# Substitutions in a minibinder against a PepSY domain-containing protein

Our target is a PepSY domain-containing protein from Alphaproteobacteria.

The target's sequence: MRNVLIAAAALGLLATPTMVQAQDPVTEEQAISIAERHGMVRLKDVDREDYGWEVEGWTADGREIEVEINHDGTVREIDIDDD

The starting binder: SQIERQRYNLARGRYQRARRKLLKLQRQIRQNPGLRNNPAVMAKLRDLQARFRLKARQFRAATIALRRSQ

Predicted starting complex, target first:
């Protein structure tokens, strides 16, 4: 009956700390891609903001669209000119 | 120069966009004054005011730089 040592070794492996890396901020190219997924077909301007990116352009039907994107890639706000 | 002209045009566009956003929210609050009791609305107003001031400074700086390059 020599099986107790195996269980102790397995517990030791579970105690090993795992390093968690911080997520990199969204790049300009990624911000443009996110705006395209929300309907932008032509880019006008990309401006760096403290929260992330502000992307401005046009939809396929010619309306102006503006997408505010956080550094983590979530959308902060979308404004489409509906007039 | 061509570079200063391009920077001026970008700064002007960014300033005009920040101004339009600020004026739109101010108009919404005028039309519905109860929005002043909403902390999220008031936080957005302060943020838009700060952005407008920043873009105005950048536009003024780009205007000066363009004039000096001519």
């Amino acid at each position: 009956m020599r099986n107790v040592l195996i269980a102790a070794a397995a517990l030791g492996l579970l105690a090993t700390p795992t390093m968690v890396q911080a997520q990199d901020p969204v790049t300009e190219e990624q911000a443009i891609s996110i705006a395209e997924r929300h309907g932008m077909v032509r880019l006008k301007d990309v401006d760096r903001e403290d929260y992330g990116w502000e992307v401005e352009g046009w939809t396929a039907d010619g309306r102006e669209i503006e997408v505010e994107i956080n550094h983590d890639g979530t959308v902060r706000e979308i404004d489409i000119d509906d007039d | 120069s061509q570079i200063e002209r391009q920077r001026y045009n970008l700064a002007r566009g960014r300033y005009q966009r920040a101004r339009r956003k600020l004026l739109k929210l101010q108009r919404q609050i005028r039309q519905n004054p109860g929005l002043r009791n909403n902390p999220a609305v008031m936080a957005k107003l302060r943020d838009l005011q700060a952005r407008f001031r920043l873009k105005a400074r950048q536009f003024r700086a780009a205007t000066i730089a363009l004039r000096r390059s001519q």

Every structure we discuss is a model, and every binding outcome is a prediction rather than a measurement.

## Arg17Glu and Lys44Asp

The Arg17Glu, Lys44Asp mutant is predicted to bind far more weakly than the incumbent, our best design so far, which here is the starting binder. Arg17, on binder helix 1, forms salt bridges with the target's Asp45, Glu54 and Glu56 and rests against Glu66. Binder Lys44, on helix 3, pairs with target Glu77. Both substitutions put acid opposite acid, and the mutant has no reliable placement on the target. We suspect repulsion, but cannot divide the blame.

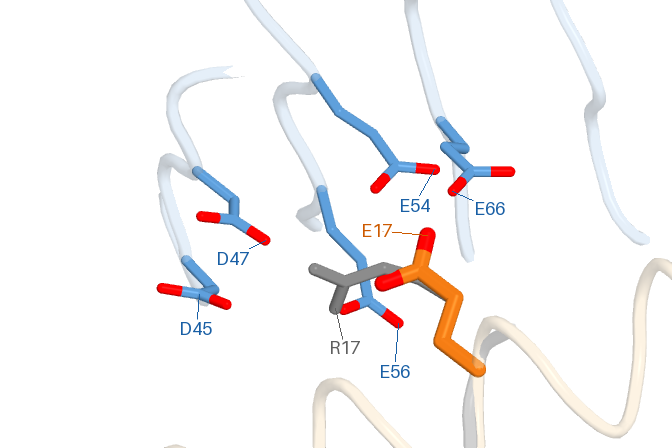
Arg17Glu, overlaid on the incumbent's pose, with the old side chain gray, the new one orange, and target Asp45, Asp47, Glu54, Glu56 and Glu66 blue. Dashes in these pictures mark polar contacts in a single prediction; the text follows the consensus of the predictions, so the two can differ.

## Lys55His

With Lys55His, predicted binding deteriorates sharply. Lys55, on binder helix 3, bridges the target's Asp47 and Glu49. Histidine is shorter and mostly uncharged at neutral pH, so it probably cannot sustain those pairings, and the modeled complex becomes uncertain.

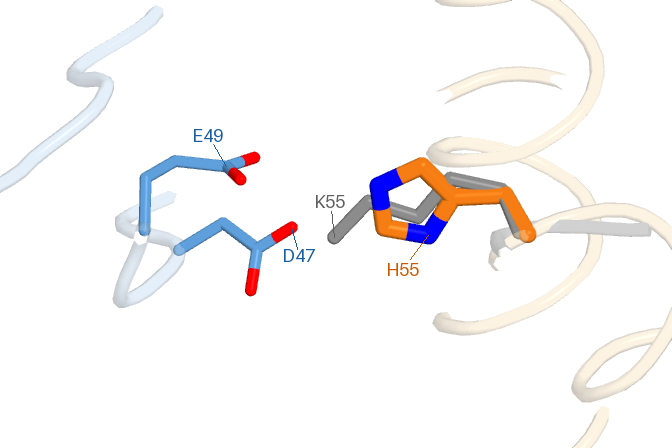
Lys55His, overlaid on the incumbent's pose, near target Asp47 and Glu49.

## Arg17Glu

Arg17Glu alone raises a flag for a large predicted loss of affinity. Even with binder Lys44 intact, no dependable pose emerges. So this one reversal is enough, presumably because it sets a carboxylate among the target acids that arginine was complementing.

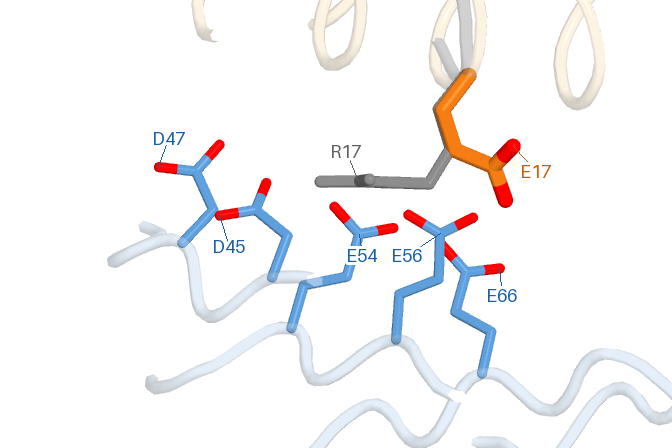
Arg17Glu, overlaid on the incumbent's pose, among target Asp45, Asp47, Glu54, Glu56 and Glu66.

## Gln16Gly and Ala50Phe

Gln16Gly with Ala50Phe is likely a better binder than the incumbent, by prediction. Position 16, on binder helix 1, makes no lasting contact before or after. On helix 3, Ala50 had none either, while Phe50 just grazes the target's loop residue Asp50. Next door, binder Arg51 gains a salt bridge to that aspartate. The new pairing may explain the gain, though we cannot credit either substitution alone. We carry both forward.

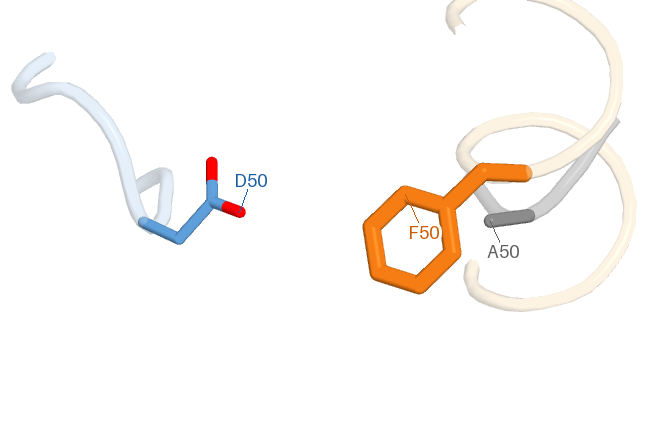
Ala50Phe beside target Asp50.

## Arg14Val and Arg17Tyr

Arg14Val and Arg17Tyr, applied together, yield a much looser binder in the prediction. Arg14, on binder helix 1, forms salt bridges with target Asp45 and Asp47 and a hydrogen bond to the backbone of Val46. Valine can do none of this, and tyrosine lacks Arg17's charge. The pose is now doubtful, suggesting that these neutral residues cannot satisfy such acidic strands.

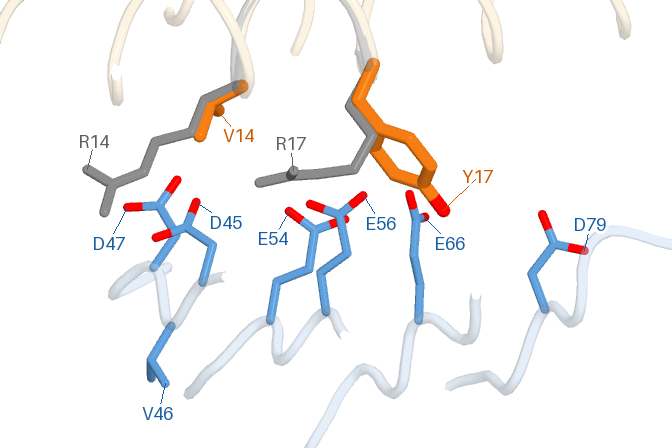
Arg14Val and Arg17Tyr, overlaid on the incumbent's pose, with target Asp45, Val46, Asp47, Glu54, Glu56 and Glu66.

## Asp47Gln and Arg51Gln

The Asp47Gln, Arg51Gln mutant is computed to be far weaker than the incumbent. On helix 3, the binder's Asp47 pairs with target Arg76. Binder Arg51 bridges target Glu49 and Asp50 and lies against Tyr51, although it also sits near the like-charged Arg76. Glutamine can hydrogen-bond but cannot form salt bridges. The mutant finds no convincing pose, so any relief from that repulsion apparently fails to cover the losses.

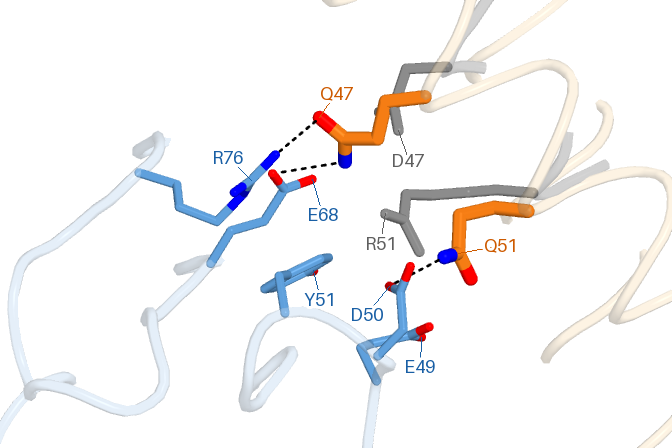
Asp47Gln and Arg51Gln near target Glu49, Asp50, Tyr51 and Arg76.

## Lys44Ile

For Lys44Ile in the binder, modeled binding falls steeply. The salt bridge to target Glu77 disappears, and isoleucine makes no steady contact in its place. Binder Leu10 does settle against target Asp45, but that seems poor compensation. As with aspartate earlier, the likely problem is that Glu77 loses its positive partner.

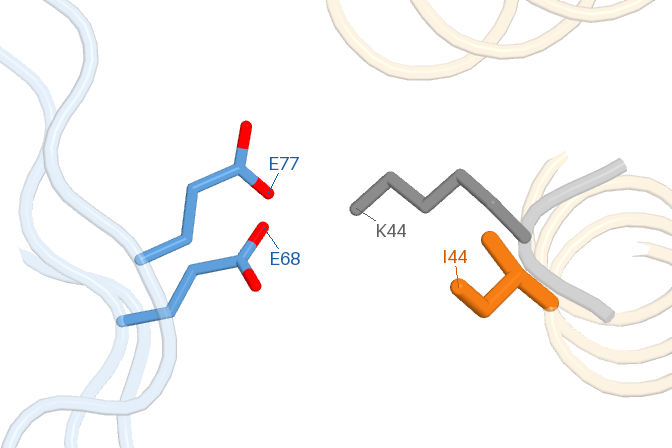
Binder Lys44Ile with target Glu68 and Glu77.

## Gly13Leu and Ala43Arg

We flag Gly13Leu with Ala43Arg for a predicted gain in affinity. Gly13, on binder helix 1, had no steady contact, whereas leucine nestles against the target's Lys44 and Asp45. Position 43, on helix 3, engages the target neither before nor after. Elsewhere, binder Arg20 gains a salt bridge to Glu56 while approaching the like-charged target Lys44, and binder Lys24 picks up a bridge to Asp79, also seen in the starting design.

Leucine adds contact surface and favors a helix more than glycine does, while arginine adds positive charge to a binder facing an acidic target. Either could help, and this pair becomes part of the incumbent.

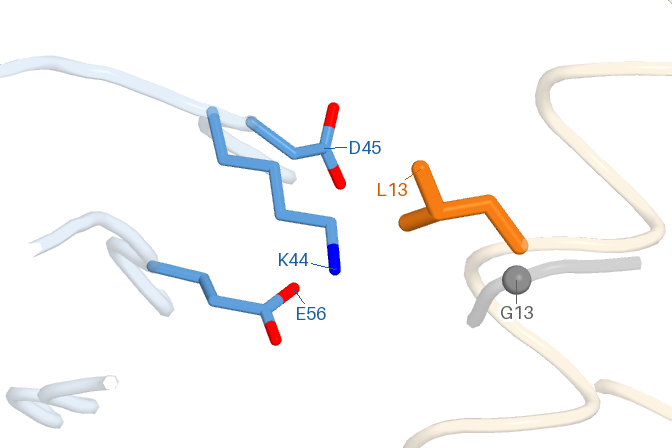
Gly13Leu with target Lys44, Asp45 and Glu56.

## Arg14Tyr and Arg17Leu

Arg14Tyr with Arg17Leu is expected to be a far poorer binder than the incumbent. These arginines hold the target's Asp45, Asp47, Glu54 and Glu56, and without them the placement is unreliable. The aromatic residue now sits at 14 and the aliphatic one at 17, yet the outcome matches the earlier pair. We infer that bulk does not replace charge here.

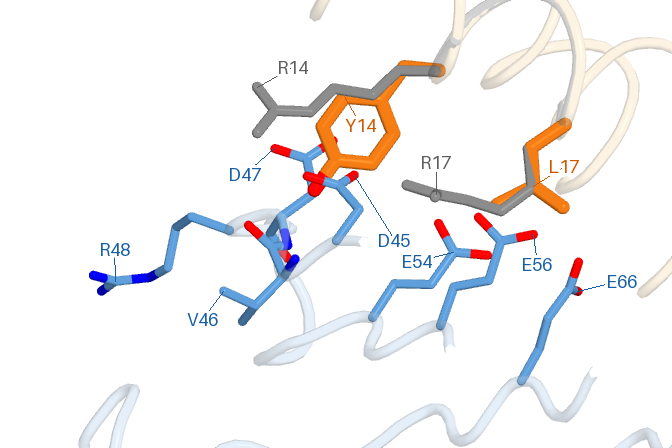
Arg14Tyr and Arg17Leu, overlaid on the incumbent's pose, with target Asp45, Asp47, Glu54, Glu56 and Glu66.

## Leu13Asn and Lys21Tyr

Leu13Asn and Lys21Tyr yield a binder modeled as much looser. Asparagine replaces the leucine lying against target Lys44 and Asp45 with something smaller and polar. Tyrosine removes the helix 1 charge that bridges target Glu54, Glu66 and Glu68. No trustworthy pose remains. Losing the lysine looks costly, but the two effects are not separated.

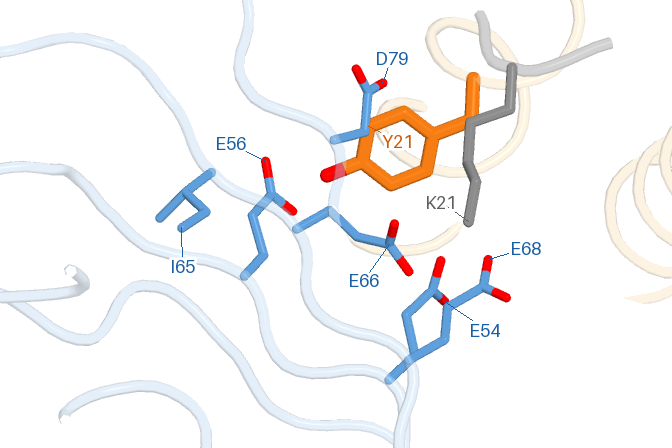
Lys21Tyr near target Glu54, Glu56, Glu66, Glu68 and Asp79.

## Asp47Tyr

The binder's Asp47Tyr mutant is predicted to be far weaker than the incumbent. A bulky neutral ring replaces the carboxylate paired with target Arg76, and the docking becomes uncertain. Even on this acidic face, then, one spot appears to want an acid from the binder.

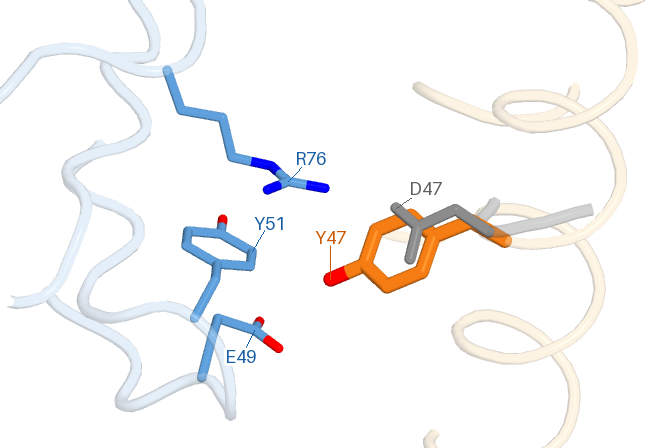
Binder Asp47Tyr with target Glu49, Tyr51 and Arg76.

## Arg51Trp

With Arg51Trp, binding is expected to deteriorate greatly. In principle, tryptophan could stack on target Tyr51 and avoid the repulsion from Arg76. But it gives up the salt bridges to Glu49 and Asp50, and the model cannot place the mutant with confidence. Those bridges probably matter more, which also fits the glutamine result.

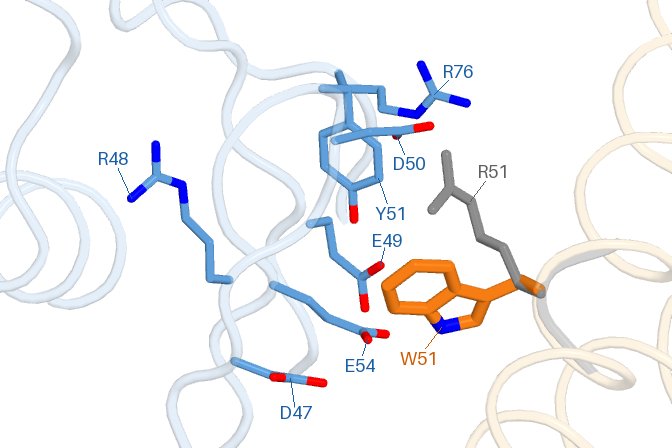
Arg51Trp, overlaid on the incumbent's pose, with target Glu49, Asp50, Tyr51 and Arg76.

## Ala11Ser and Gly16Leu

Ala11Ser with Gly16Leu is flagged for a large predicted affinity loss. Neither helix 1 position has a steady target contact in the incumbent, yet the mutant has no dependable pose. The contacts do not explain this result.

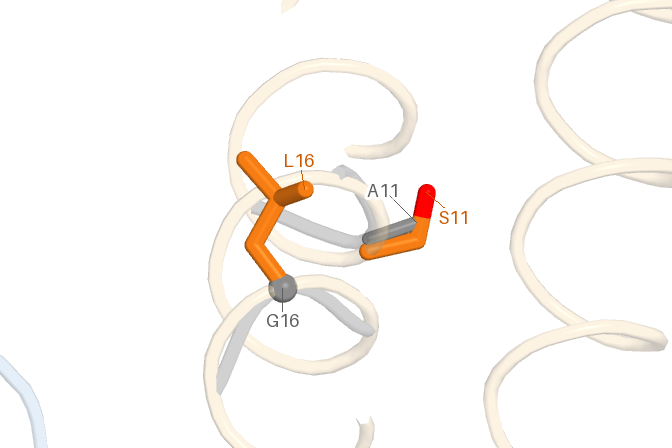
Ala11Ser and Gly16Leu, overlaid on the incumbent's pose, with no target residue close enough to draw.

## Arg14Ile and Asp47Glu

Arg14Ile with Asp47Glu in the binder is, by prediction, much poorer than the incumbent. Isoleucine forfeits the salt bridges to the target's Asp45 and Asp47. Glutamate keeps the charge facing target Arg76, but with a longer reach. The pose is again unreliable. Losing arginine is the more obvious suspect, though we cannot say whether glutamate alone would be tolerated.

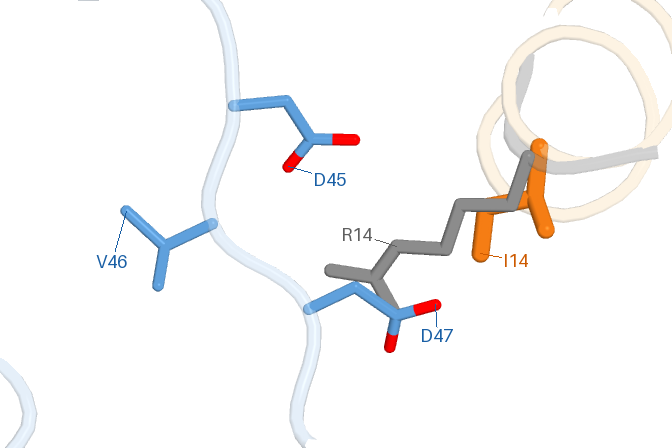
Arg14Ile with target Asp45, Val46 and Asp47.

## Leu10Arg and Leu13Phe

Leu10Arg and Leu13Phe together yield a far looser binder in the model. On helix 1, Leu10 only brushes target Asp45, while Leu13 sits against target Lys44 and Asp45. Arginine might seem a natural partner for that aspartate, but no credible pose results. Phenylalanine may crowd the site, or arginine may be repelled by the target's lysine; the contacts cannot tell us.

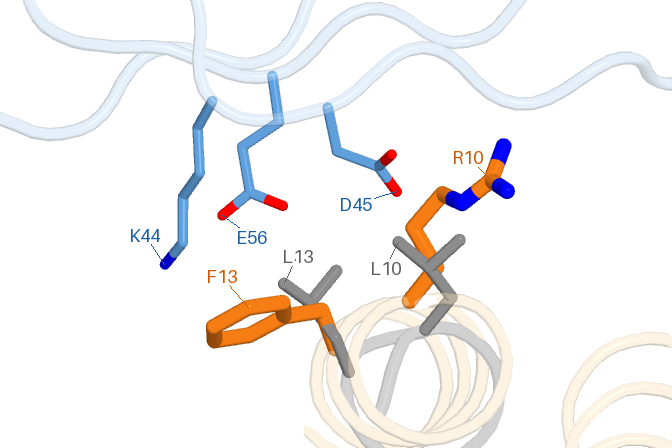
Leu10Arg and Leu13Phe near target Lys44, Asp45 and Glu56.

## Gln6Ile

The Gln6Ile mutant is predicted to be a stronger binder than the incumbent. Neither residue, early in binder helix 1, makes steady contact with the target. The only contact change is that binder Leu13 no longer rests on target Lys44, so the interface offers no clear explanation. We keep the substitution.

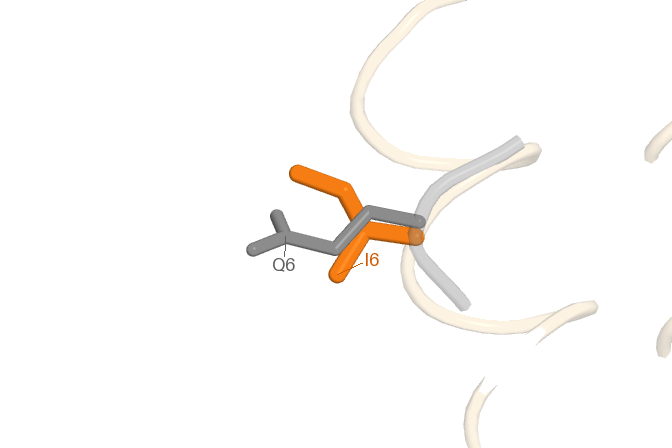
Gln6Ile, with no target residue close enough to draw.

## Lys24Glu and Asp47Tyr

For Lys24Glu with Asp47Tyr in the binder, predicted binding worsens drastically. Lys24, on helix 1, loses the charge that pairs with target Asp79, tyrosine again leaves target Arg76 without its aspartate, and the pose is in doubt. Asp47Tyr was already damaging alone, so this mutant tells us little about Lys24.

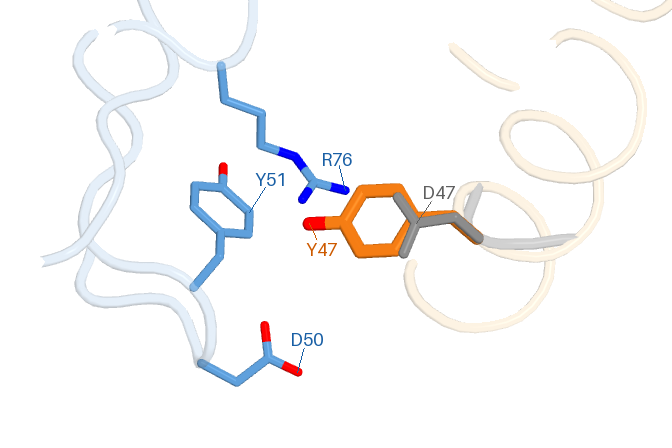
Binder Asp47Tyr, overlaid on the incumbent's pose, with target Asp50, Tyr51 and Arg76.

## The final design and what this target wants

The best design overall carries Gln6Ile, Gly13Leu, Gln16Gly, Ala43Arg and Ala50Phe. It has a confidently modeled interface and is predicted to bind far better than the start.

Its sequence: SQIERIRYNLARLRYGRARRKLLKLQRQIRQNPGLRNNPAVMRKLRDLQFRFRLKARQFRAATIALRRSQ

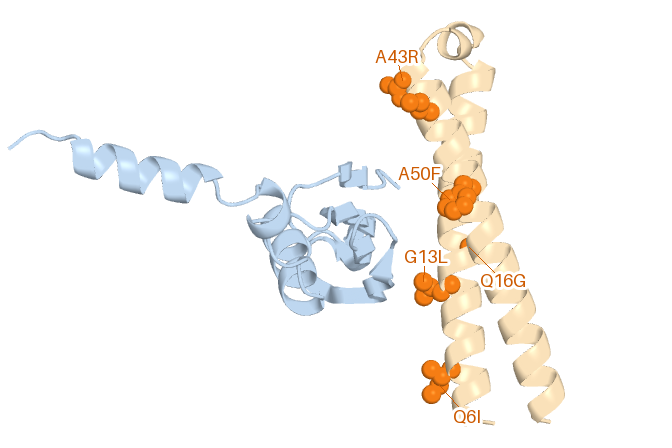
The final complex, with the target pale blue, the binder pale orange, and side chains that differ from the start as orange spheres.

The predictions favor long, positively charged side chains laid across the target's acidic strands and loop. On binder helix 1, Arg14 meets Asp45, Asp47 and the Val46 backbone; Arg17 meets Asp45, Glu54 and Glu56; and Lys21 meets Glu54, Glu66 and Glu68. Arg20 and Lys24 add bridges to Glu56 and Asp79, and Leu13 rests on Asp45.

On binder helix 3, the models favor Lys44 for Glu77, Arg51 for Glu49, Asp50 and Tyr51, and Lys55 for the target's Asp47 and Glu49. The exception is the binder's Asp47, an acid that answers target Arg76.

Single substitutions support binder positions 17, 44, 47, 51 and 55 most directly, while 13, 14, 21 and 24 changed only in pairs. The predictions argue against reversing the interface charges or trading them for neutral or aromatic side chains. Every predicted gain comes from positions that previously had no steady contact, though changes there can also hurt. The favored approach is to preserve the charged network and explore around its edges.